# Mutating a Minibinder Against a DUF3775 Protein

A methionine sits beside a proline on a loop of our target, a DUF3775 domain-containing protein from Robiginitomaculum sp. The pair forms a greasy spot in a surface otherwise rich in aspartate and glutamate, and a helical minibinder of 90 residues is modelled against it.

Target sequence: MVNMEISPDLVNAIIEHAHAFDVKEAETDPDSGSNPTDDGDLDVLQDTPGDLTGADLRAVIEALNVDQAAELVALMWIGRGEYDGQEWAHAVKRARERATGPTSRYLMGVPMLGDYLQDGLQAVLDAGVRDDA

Starting binder: SYRERFRRYMAFRDAYRRARRRVDAIPGLSPETKRRLRRRVSEAFASRRRRGEAYAALKRRSLAETFRSAGLDDPMRAFLAWYDAEIARL

Folding the sequences together gives this model.
């Protein structure tokens, strides 16, 4: 039996926040005058003054319990192409095993997070994974 | 410049989705090969969002090698010609 603790509605809300965050990140690349090739790909993407999209995304991810957070990581991995949607249970198990720090820090450093989550959710739903509602 | 940021984001997202569809449309791929190509496409586009030209070139080479290791030289050449043209427009 394959279950998903995080509801699709909640994942869609996170996707909306991630897309807004991704649009903000486009501002820092081509015409900003800043060097976009810094060593860290995480912290540079969060620091636009007066813009709360990063804080909103972080807050939504940090409100997840440990099971939902692992599932969110698994959705991103599936959307990115590391696992098939039919490998849901395996991907979630790996996400729990590999959890070493805040999920929000990890996911917010992933470029194109919103697209990966969207593709991952679709793949998992197509494979017949159901929420526990 | 919000309109310009939004236009760039949408153009980039559209190019990424077209790239995924082109990989999915290649006939005769094993599920494993298709998954590996999808992953390399994701990495190549992610490198264009937030990393420098050297890193992007590395990910392009990794994508090419994944095609070649699967014996897909003709599909590789077609894909990369299209990919390079799309990146040049972004």
């Amino acid at each position: 039996m394959v279950n998903m603790e995080i509801s699709p509605d909640l994942v869609n809300a996170i996707i909306e926040h991630a897309h807004a965050f991704d649009v903000k990140e486009a501002e820092t690349d081509p015409d900003s005058g800043s060097n976009p090739t810094d060593d860290g790909d995480l912290d540079v993407l969060q620091d636009t003054p007066g813009d709360l999209t990063g804080a909103d995304l972080r807050a939504v991810i940090e409100a997840l319990n440990v099971d939902q957070a692992a599932e969110l990581v698994a959705l991103m991995w599936i959307g990115r192409g590391e696992y098939d949607g039919q490998e849901w249970a395996h991907a979630v198990k790996r996400a729990r095993e590999r959890a070493t720090g805040p999920t929000s820090r990890y996911l917010m450093g992933v470029p194109m997070l919103g697209d990966y989550l969207q593709d991952g959710l679709q793949a998992v739903l197509d494979a017949g994974v159901r929420d526990d509602a | 410049s919000y309109r310009e940021r939004f236009r760039r984001y949408m153009a980039f997202r559209d190019a990424y989705r077209r790239a995924r569809r082109r990989v999915d449309a290649i006939p005769g791929l094993s599920p494993e090969t298709k998954r590996r190509l999808r992953r390399r496409v994701s990495e190549a586009f992610a490198s264009r969002r937030r990393r420098g030209e050297a890193y992007a070139a590395l990910k392009r080479r990794s994508l090419a090698e994944t095609f070649r290791s699967a014996g897909l030289d003709d599909p590789m050449r077609a894909f990369l010609a299209w990919y390079d043209a799309e990146i040049a427009r972004l």

The binder's first two helices face the target, reaching Pro111 and Met112, the helices bearing Asp22 and Asp115, and the loop around Gly81.

Every structure and every change in binding here comes from a computer prediction, not a measurement. All mutations are in the binder, and each mutant is built from and compared with the working design, the best one so far.

## p.Ser47Ala

What is the predicted binding outcome of p.Ser47Ala?

Result: A large improvement, and the mutant becomes the working design. Position 47, in helix 2, has no steady target contact as either residue. Alanine favors helices more than serine does, so it may steady this binding helix.

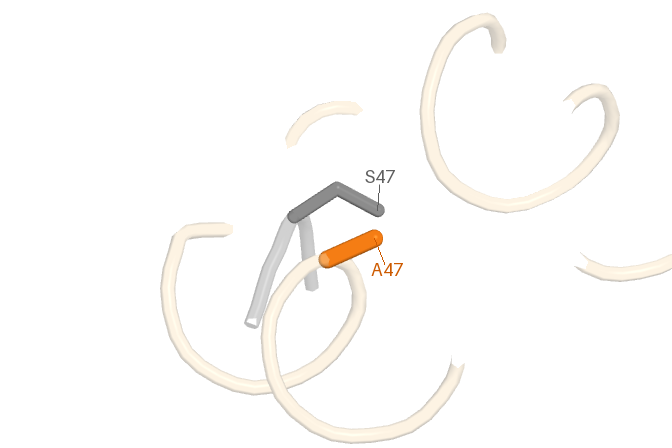
Close-up of p.Ser47Ala, with no target residue near enough to draw; close-ups show the old side chain in gray, the new one in orange and target residues in blue. Each close-up shows one of several predicted models, with close polar atoms joined by dashes; a bond that most other predictions lack is treated as absent in the text.

## p.Lys59His

Is p.Lys59His predicted to let the binder engage the target more strongly?

Result: No, far less strongly, so Lys59 stays. Neither residue at this helix 3 position steadily touches the target. Elsewhere, the binder's Arg13 stops packing on His19 and its Tyr16 on Asp115, while its Arg35 trades a hydrogen bond to the Gly81 backbone for a salt bridge with Glu87. The effect seems indirect.

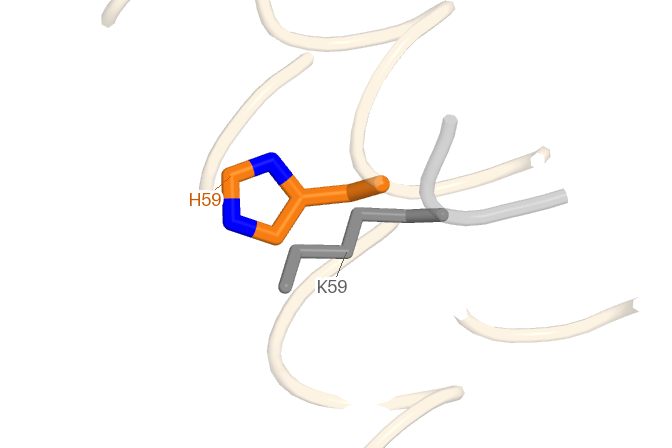
Close-up of p.Lys59His, with no target residue within drawing range.

## p.Ser42Ala

What impact does p.Ser42Ala have on modelled binding strength?

Result: It decreases sharply, and the mutation is dropped. Ser42, in helix 2, hydrogen-bonds to the backbone of the target's Arg80. Alanine keeps the packing on Arg80 and Tyr116, and a main-chain hydrogen bond to Tyr116, but lacks the hydroxyl that bonds to Arg80. That is the likely cost, although the binder's Arg35 also swaps its Gly81 bond for a Glu87 salt bridge.

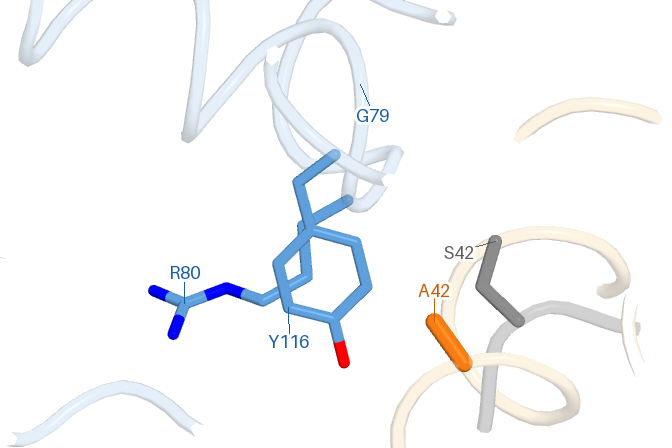
Close-up of p.Ser42Ala with the target's Gly79, Arg80 and Tyr116.

## p.Ala46Val

Would you expect p.Ala46Val to help the binder engage the target?

Result: No, it should hinder engagement badly, so Ala46 remains. This helix 2 alanine only grazes the target's Pro111, Met112 and Tyr116. With valine, the binder cannot be placed reliably. The branched side chain may be too wide for the gap, and it suits a helix less well.

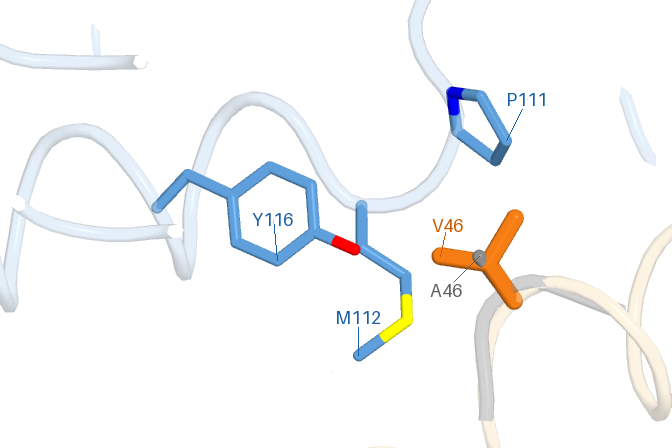
Close-up of p.Ala46Val, laid onto the earlier design's pose, with the target's Pro111, Met112 and Tyr116.

## p.Lys34Arg

What is the computed binding outcome of p.Lys34Arg?

Result: An improvement, and Arg34 joins Ala47 in the working design. This helix 2 position stays positively charged and makes no lasting target contact before or after. The contacts do not explain the gain.

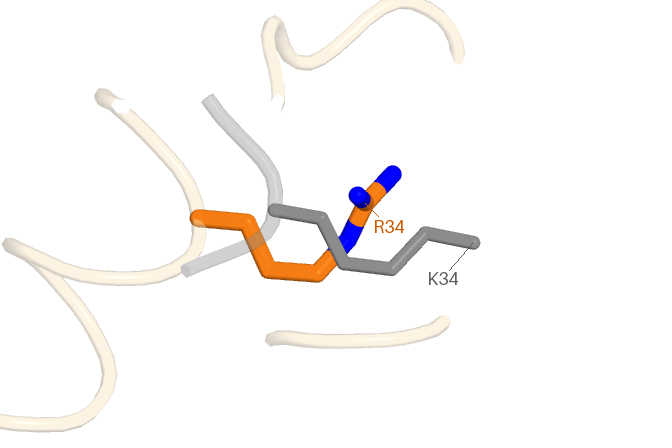
Close-up of p.Lys34Arg, with no target residue close enough to show.

## p.Lys59His, with Arg34 present

On this updated design, is p.Lys59His predicted to make engagement stronger?

Result: No, much weaker, and Lys59 is again kept. Neither residue has a steady target contact, and the earlier contact changes are not seen this time, so they are probably not the whole explanation. Histidine is usually uncharged and less helix-friendly than lysine, and either difference could matter.

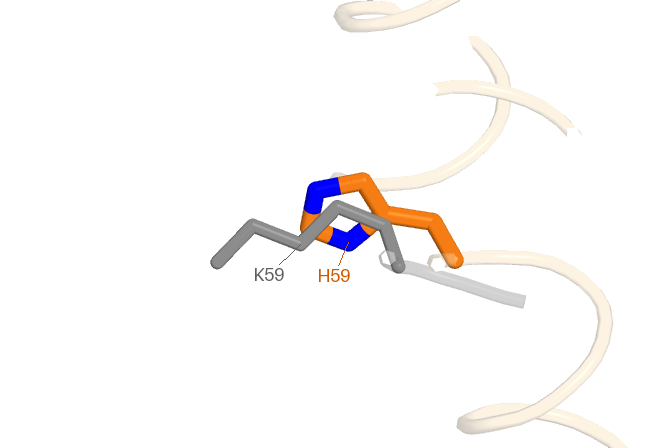
Close-up of p.Lys59His, with no target residue nearby to draw.

## p.Arg50His

How does p.Arg50His affect predicted binding strength?

Result: It falls steeply, so Arg50 stays. In the starting design, this helix 2 arginine also forms a salt bridge with the target's Asp22 and a hydrogen bond to the Gly109 backbone, but by now it only packs on Pro111. Histidine packs on Pro111 and Glu25, and the binder shifts position. The added contact may be a poor trade for arginine's reach and charge.

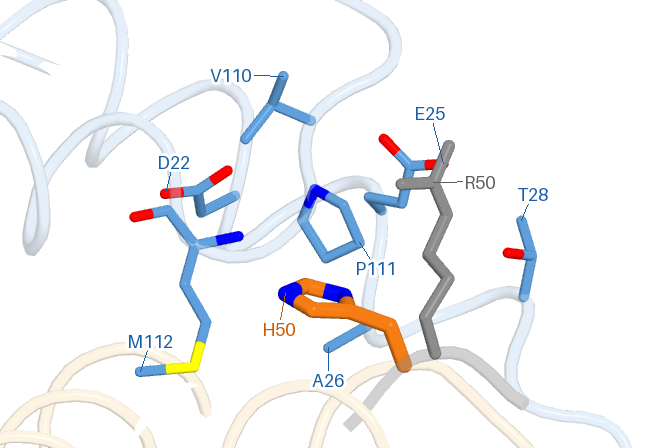
Close-up of p.Arg50His with target residues including Asp22, Glu25 and Pro111.

## p.Arg8Trp

Should we expect p.Arg8Trp to help engagement?

Result: No, it should be a major hindrance, and it is discarded. Arg8, in helix 1, rests against the target's Asp31. Tryptophan finds no steady partner, and the binder's Arg35 stops packing on Gly81. A bulky neutral ring is plausibly a poorer neighbor for aspartate than a flexible positive side chain.

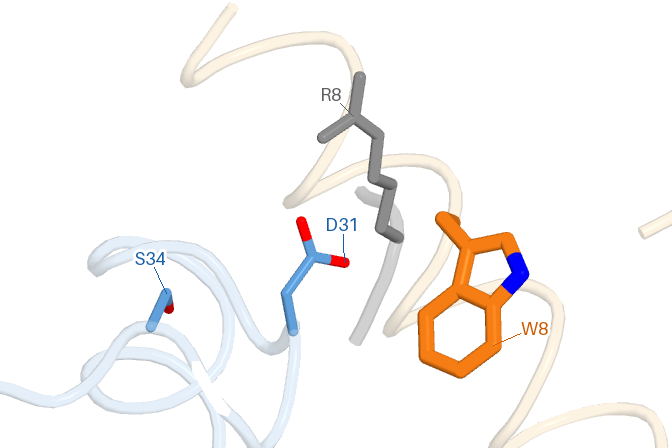
Close-up of p.Arg8Trp with the target's Asp31 and Ser34.

## p.Gly52Tyr

What binding outcome is predicted for p.Gly52Tyr?

Result: A large reduction, so Gly52 is retained. The glycine lies in the loop after helix 2, without a regular target contact, yet tyrosine leaves the binding arrangement uncertain. The turn may need backbone angles that glycine adopts easily, or the ring may crowd the nearby target.

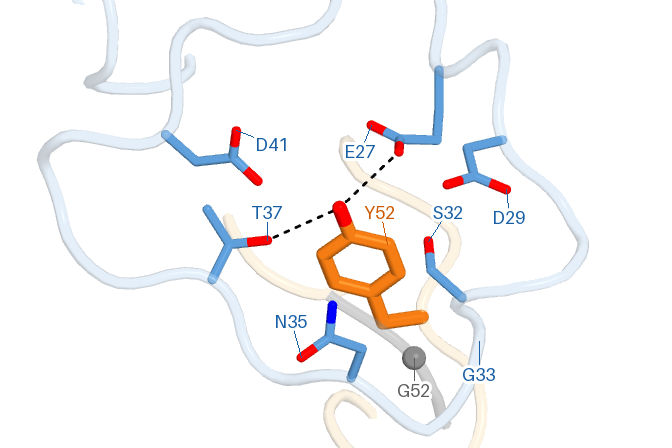
Close-up of p.Gly52Tyr with target residues including Glu27, Asp29, Ser32 and Asn35.

## p.Phe6Ala

Will p.Phe6Ala let the modelled binder engage more strongly?

Result: No, less strongly, though the drop is milder than the earlier ones. Phe6 stays. Both residues at this helix 1 position just brush the target's Val23, so the contacts offer little explanation. The ring may support the binder's own packing.

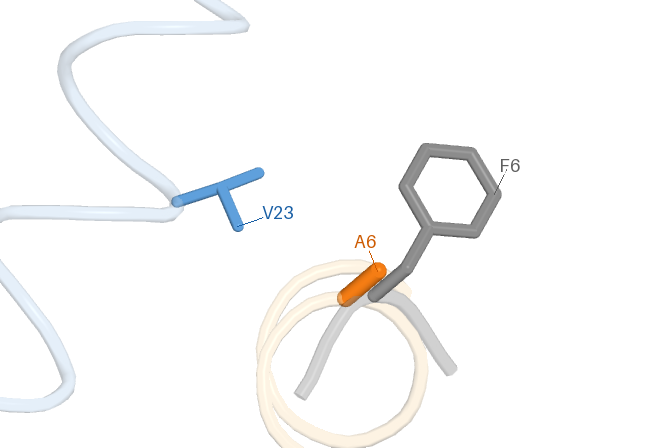
Close-up of p.Phe6Ala with the target's Val23.

## p.Phe12Tyr

What does p.Phe12Tyr do to computed binding strength?

Result: It decreases greatly, and the mutation is rejected. Phe12, in helix 1, packs on the target's Met112, a typical pairing of aromatic ring and methionine. Tyrosine adds only a hydroxyl, yet no dependable complex emerges. This spot may have no room or partner for a polar group.

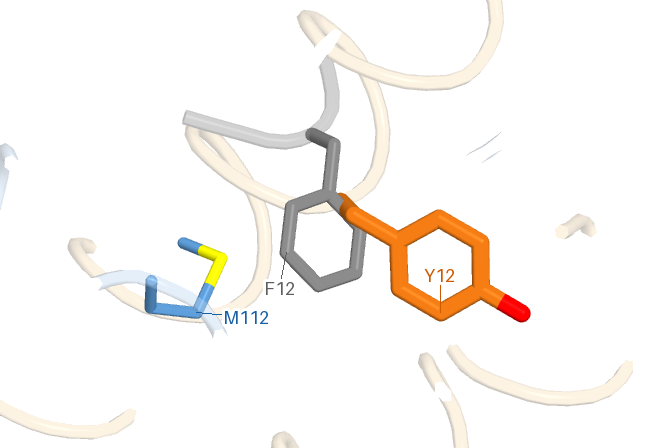
Close-up of p.Phe12Tyr with the target's Met112.

## p.Phe45Met

Would you expect p.Phe45Met to aid engagement?

Result: No, it should hinder it severely, so Phe45 remains. This ring packs on the target's Met112 from helix 2, and the mutant has no trustworthy bound position. Methionine is also nonpolar, which suggests that the flat, rigid shape of phenylalanine matters too.

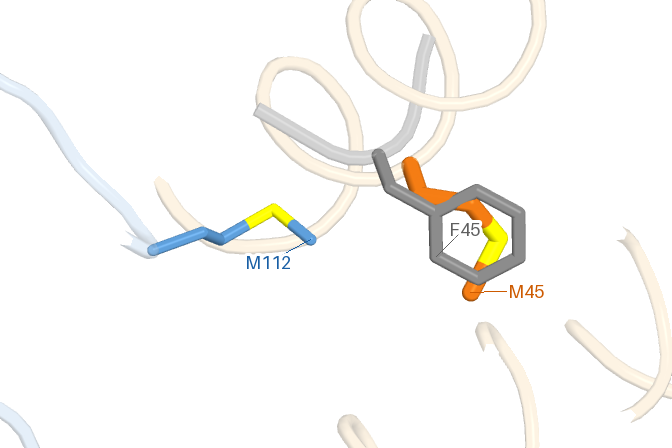
Close-up of p.Phe45Met, overlaid on the earlier design's pose, with the target's Met112.

## p.Phe12Glu

What is the modelled binding outcome of p.Phe12Glu?

Result: A large reduction, and Phe12 is kept. Glutamate replaces the ring on the target's Met112 with a negative charge, and the binder's placement becomes unreliable. Together with tyrosine, this points to a need for a nonpolar side chain here.

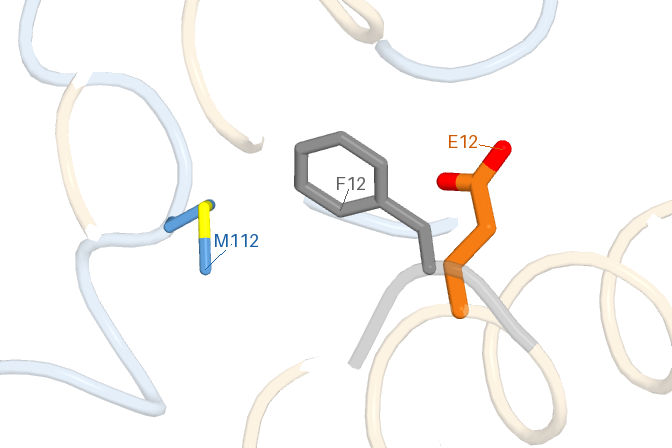
Close-up of p.Phe12Glu with the target's Met112.

## p.Tyr9Arg

Is p.Tyr9Arg predicted to give stronger engagement?

Result: No, far weaker, so Tyr9 stays. From helix 1, the tyrosine hydrogen-bonds to the target's His19 and packs on His19, Asp22 and Val23. Arginine keeps the Asp22 and Val23 packing and forms salt bridges with Asp22 and Asp115. However, it loses His19, and the binder's Arg17 loses its own bridge to Asp115. The new charge pairs apparently cannot replace the fit of the tyrosine.

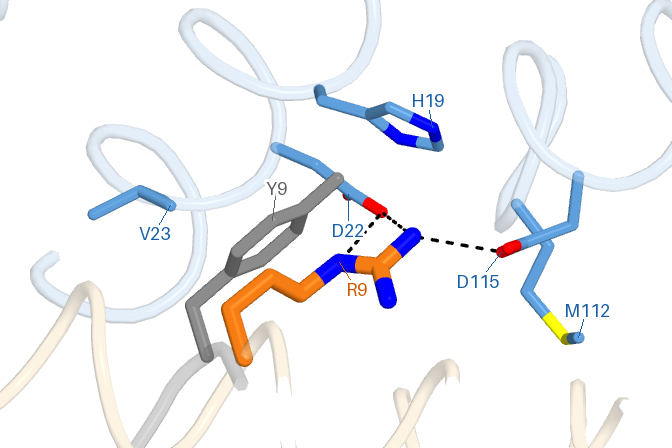
Close-up of p.Tyr9Arg with the target's His19, Asp22, Val23, Met112 and Asp115.

## p.Arg50Asn

What impact is p.Arg50Asn predicted to have on binding strength?

Result: It drops sharply, and Arg50 is retained. Arginine packs on the target's Pro111, which the shorter asparagine hardly reaches. Histidine keeps that packing and also fares badly, so the shared loss of length or positive charge is the likelier reason.

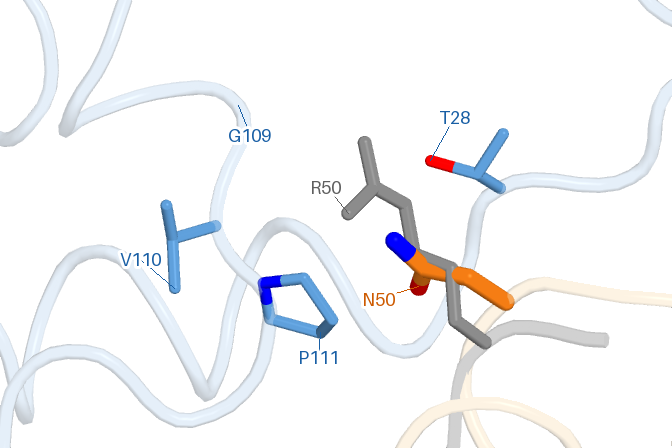
Close-up of p.Arg50Asn with the target's Thr28, Gly109, Val110 and Pro111.

## p.Arg13Pro and p.Arg17Glu

Would you expect p.Arg13Pro with p.Arg17Glu to help engagement?

Result: No, the pair should hinder it greatly, and neither is kept. In helix 1, Arg13 packs on the target's His19 and Asp115, forms a salt bridge with Asp115 and hydrogen-bonds to Gln118. Arg17 bridges to Asp115 and Asp119. The mutant yields no convincing complex. Proline can break a helix and glutamate should repel the aspartates, but their shares of the loss cannot be separated.

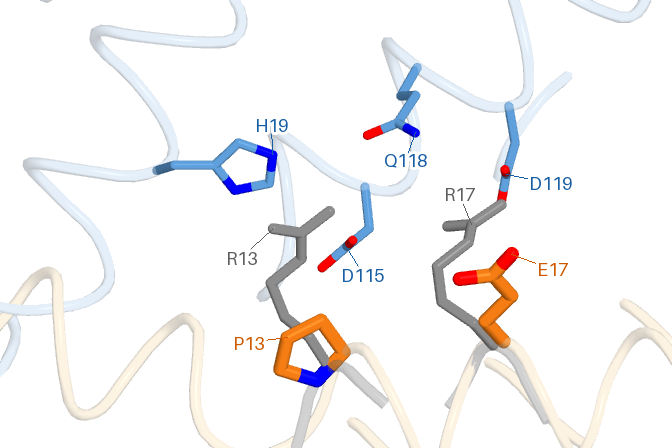
Close-up of p.Arg13Pro and p.Arg17Glu, laid onto the earlier design's pose, with the target's His19, Asp115, Gln118 and Asp119.

## p.Met10Gln and p.Asp14Ser

What is the predicted binding outcome of p.Met10Gln with p.Asp14Ser?

Result: An improvement, and both enter the working design. Neither helix 1 position steadily contacts the target, before or after. Removing a negative charge might suit this acidic partner, and glutamine might suit an exposed position better than methionine, but neither mutation can be credited alone.

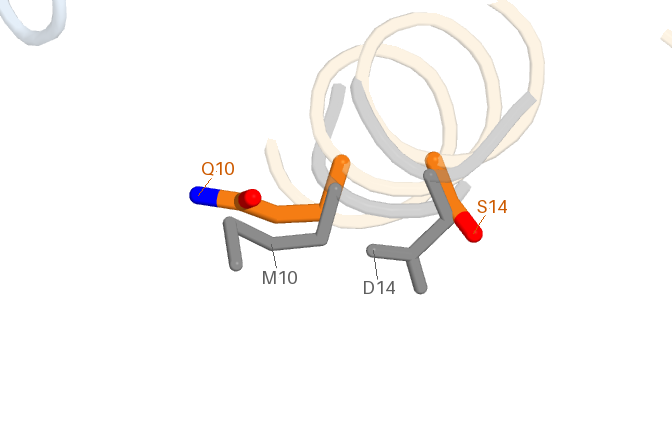
Close-up of p.Met10Gln and p.Asp14Ser, with no target residue near enough to appear.

## p.Tyr9Asn and p.Arg50Leu

Will p.Tyr9Asn with p.Arg50Leu let the binder engage more strongly in the prediction?

Result: No, much less strongly, and both are dropped. Asn9 keeps the target's Val23 but loses His19 and Asp22, while Leu50 still packs on Pro111. The binder's Arg13 also stops packing on Asp115, and its Arg49 loses a hydrogen bond to the Asp22 backbone. Both positions have proved sensitive alone, so either mutation could be responsible.

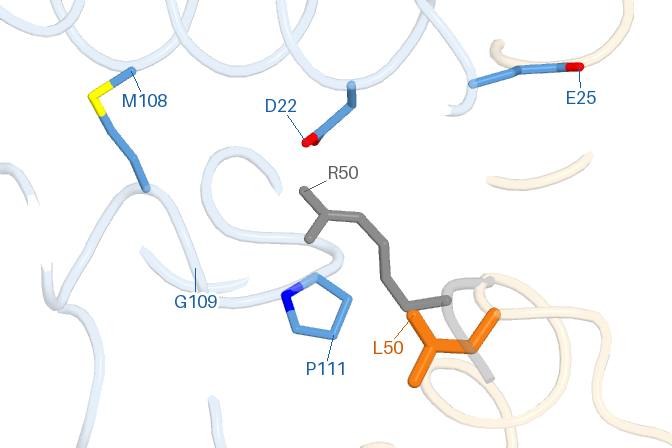
Close-up of p.Arg50Leu with the target's Asp22, Glu25, Met108, Gly109 and Pro111.

## p.Arg5Asn and p.Arg35Glu

How do p.Arg5Asn and p.Arg35Glu together affect computed binding strength?

Result: It decreases greatly, so both arginines stay. Arg5, in helix 1, has lost its starting salt bridge with the target's Glu27 and now only skims Val23 and Ala26. Arg35, in helix 2, hydrogen-bonds to the Gly81 and Glu82 backbone and packs on Gly81, Tyr83 and Asp84. The mutant cannot be positioned with confidence. Glutamate cannot donate those bonds and would face an acidic loop, making it the likelier cause, though it is never tested alone.

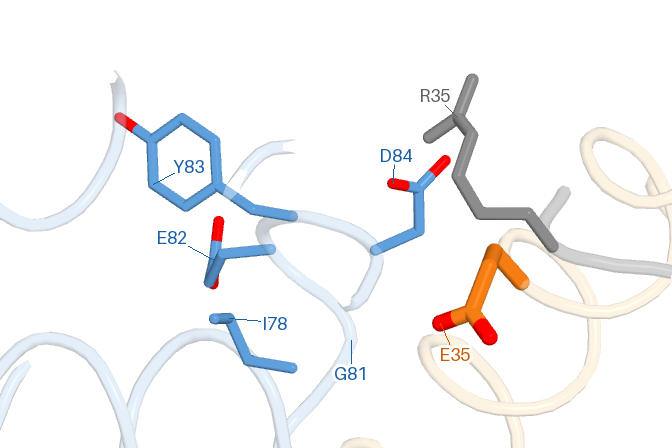
Close-up of p.Arg35Glu with the target's Ile78, Gly81, Glu82, Tyr83 and Asp84.

## The final design

The best design carries p.Met10Gln, p.Asp14Ser, p.Lys34Arg and p.Ser47Ala. It is predicted to bind far better than the starting binder, with a confidently modelled interface.

Final binder: SYRERFRRYQAFRSAYRRARRRVDAIPGLSPETRRRLRRRVSEAFAARRRRGEAYAALKRRSLAETFRSAGLDDPMRAFLAWYDAEIARL

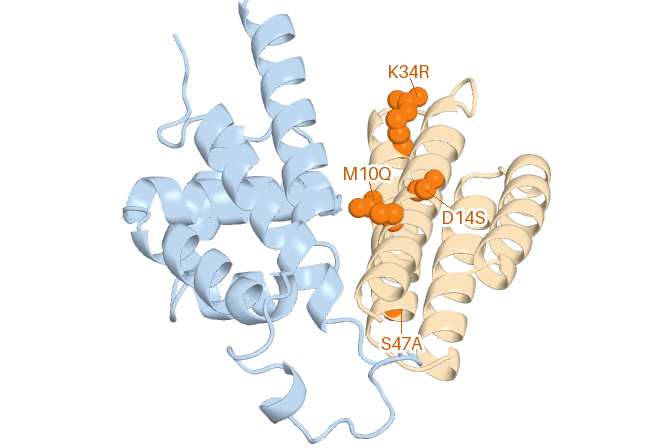
The whole final complex, with the target in pale blue, the binder in pale orange and side chains that differ from the start as orange spheres.

## What this target wants from a binder

The predictions favor a snug nonpolar center, with the binder's Phe12 and Phe45 on the target's Met112 and a small Ala46 alongside. Around it, they favor Tyr9 for its ring and hydrogen bond to His19, Ser42 for its hydroxyl at the Arg80 backbone, and a long, positive Arg50 beside Pro111.

The acidic rim appears to suit arginine. The binder's Arg13 and Arg17 pair with Asp115, Arg17 also reaches Asp119, and Arg35 holds the Gly81 loop, though these positions are only mutated in pairs. Tyr16, Arg20, Arg39 and Arg49 add modelled contacts but are untested.

The predictions argue against polar groups at position 12, extra bulk at 46 or 52, and replacing Phe6, Arg8 or Lys59. Proline within a binding helix and negative charges facing the acidic rim also look risky. Every predicted gain comes from positions with no steady target contact, so the favored approach is to preserve the contacting side chains and refine the helices that carry them.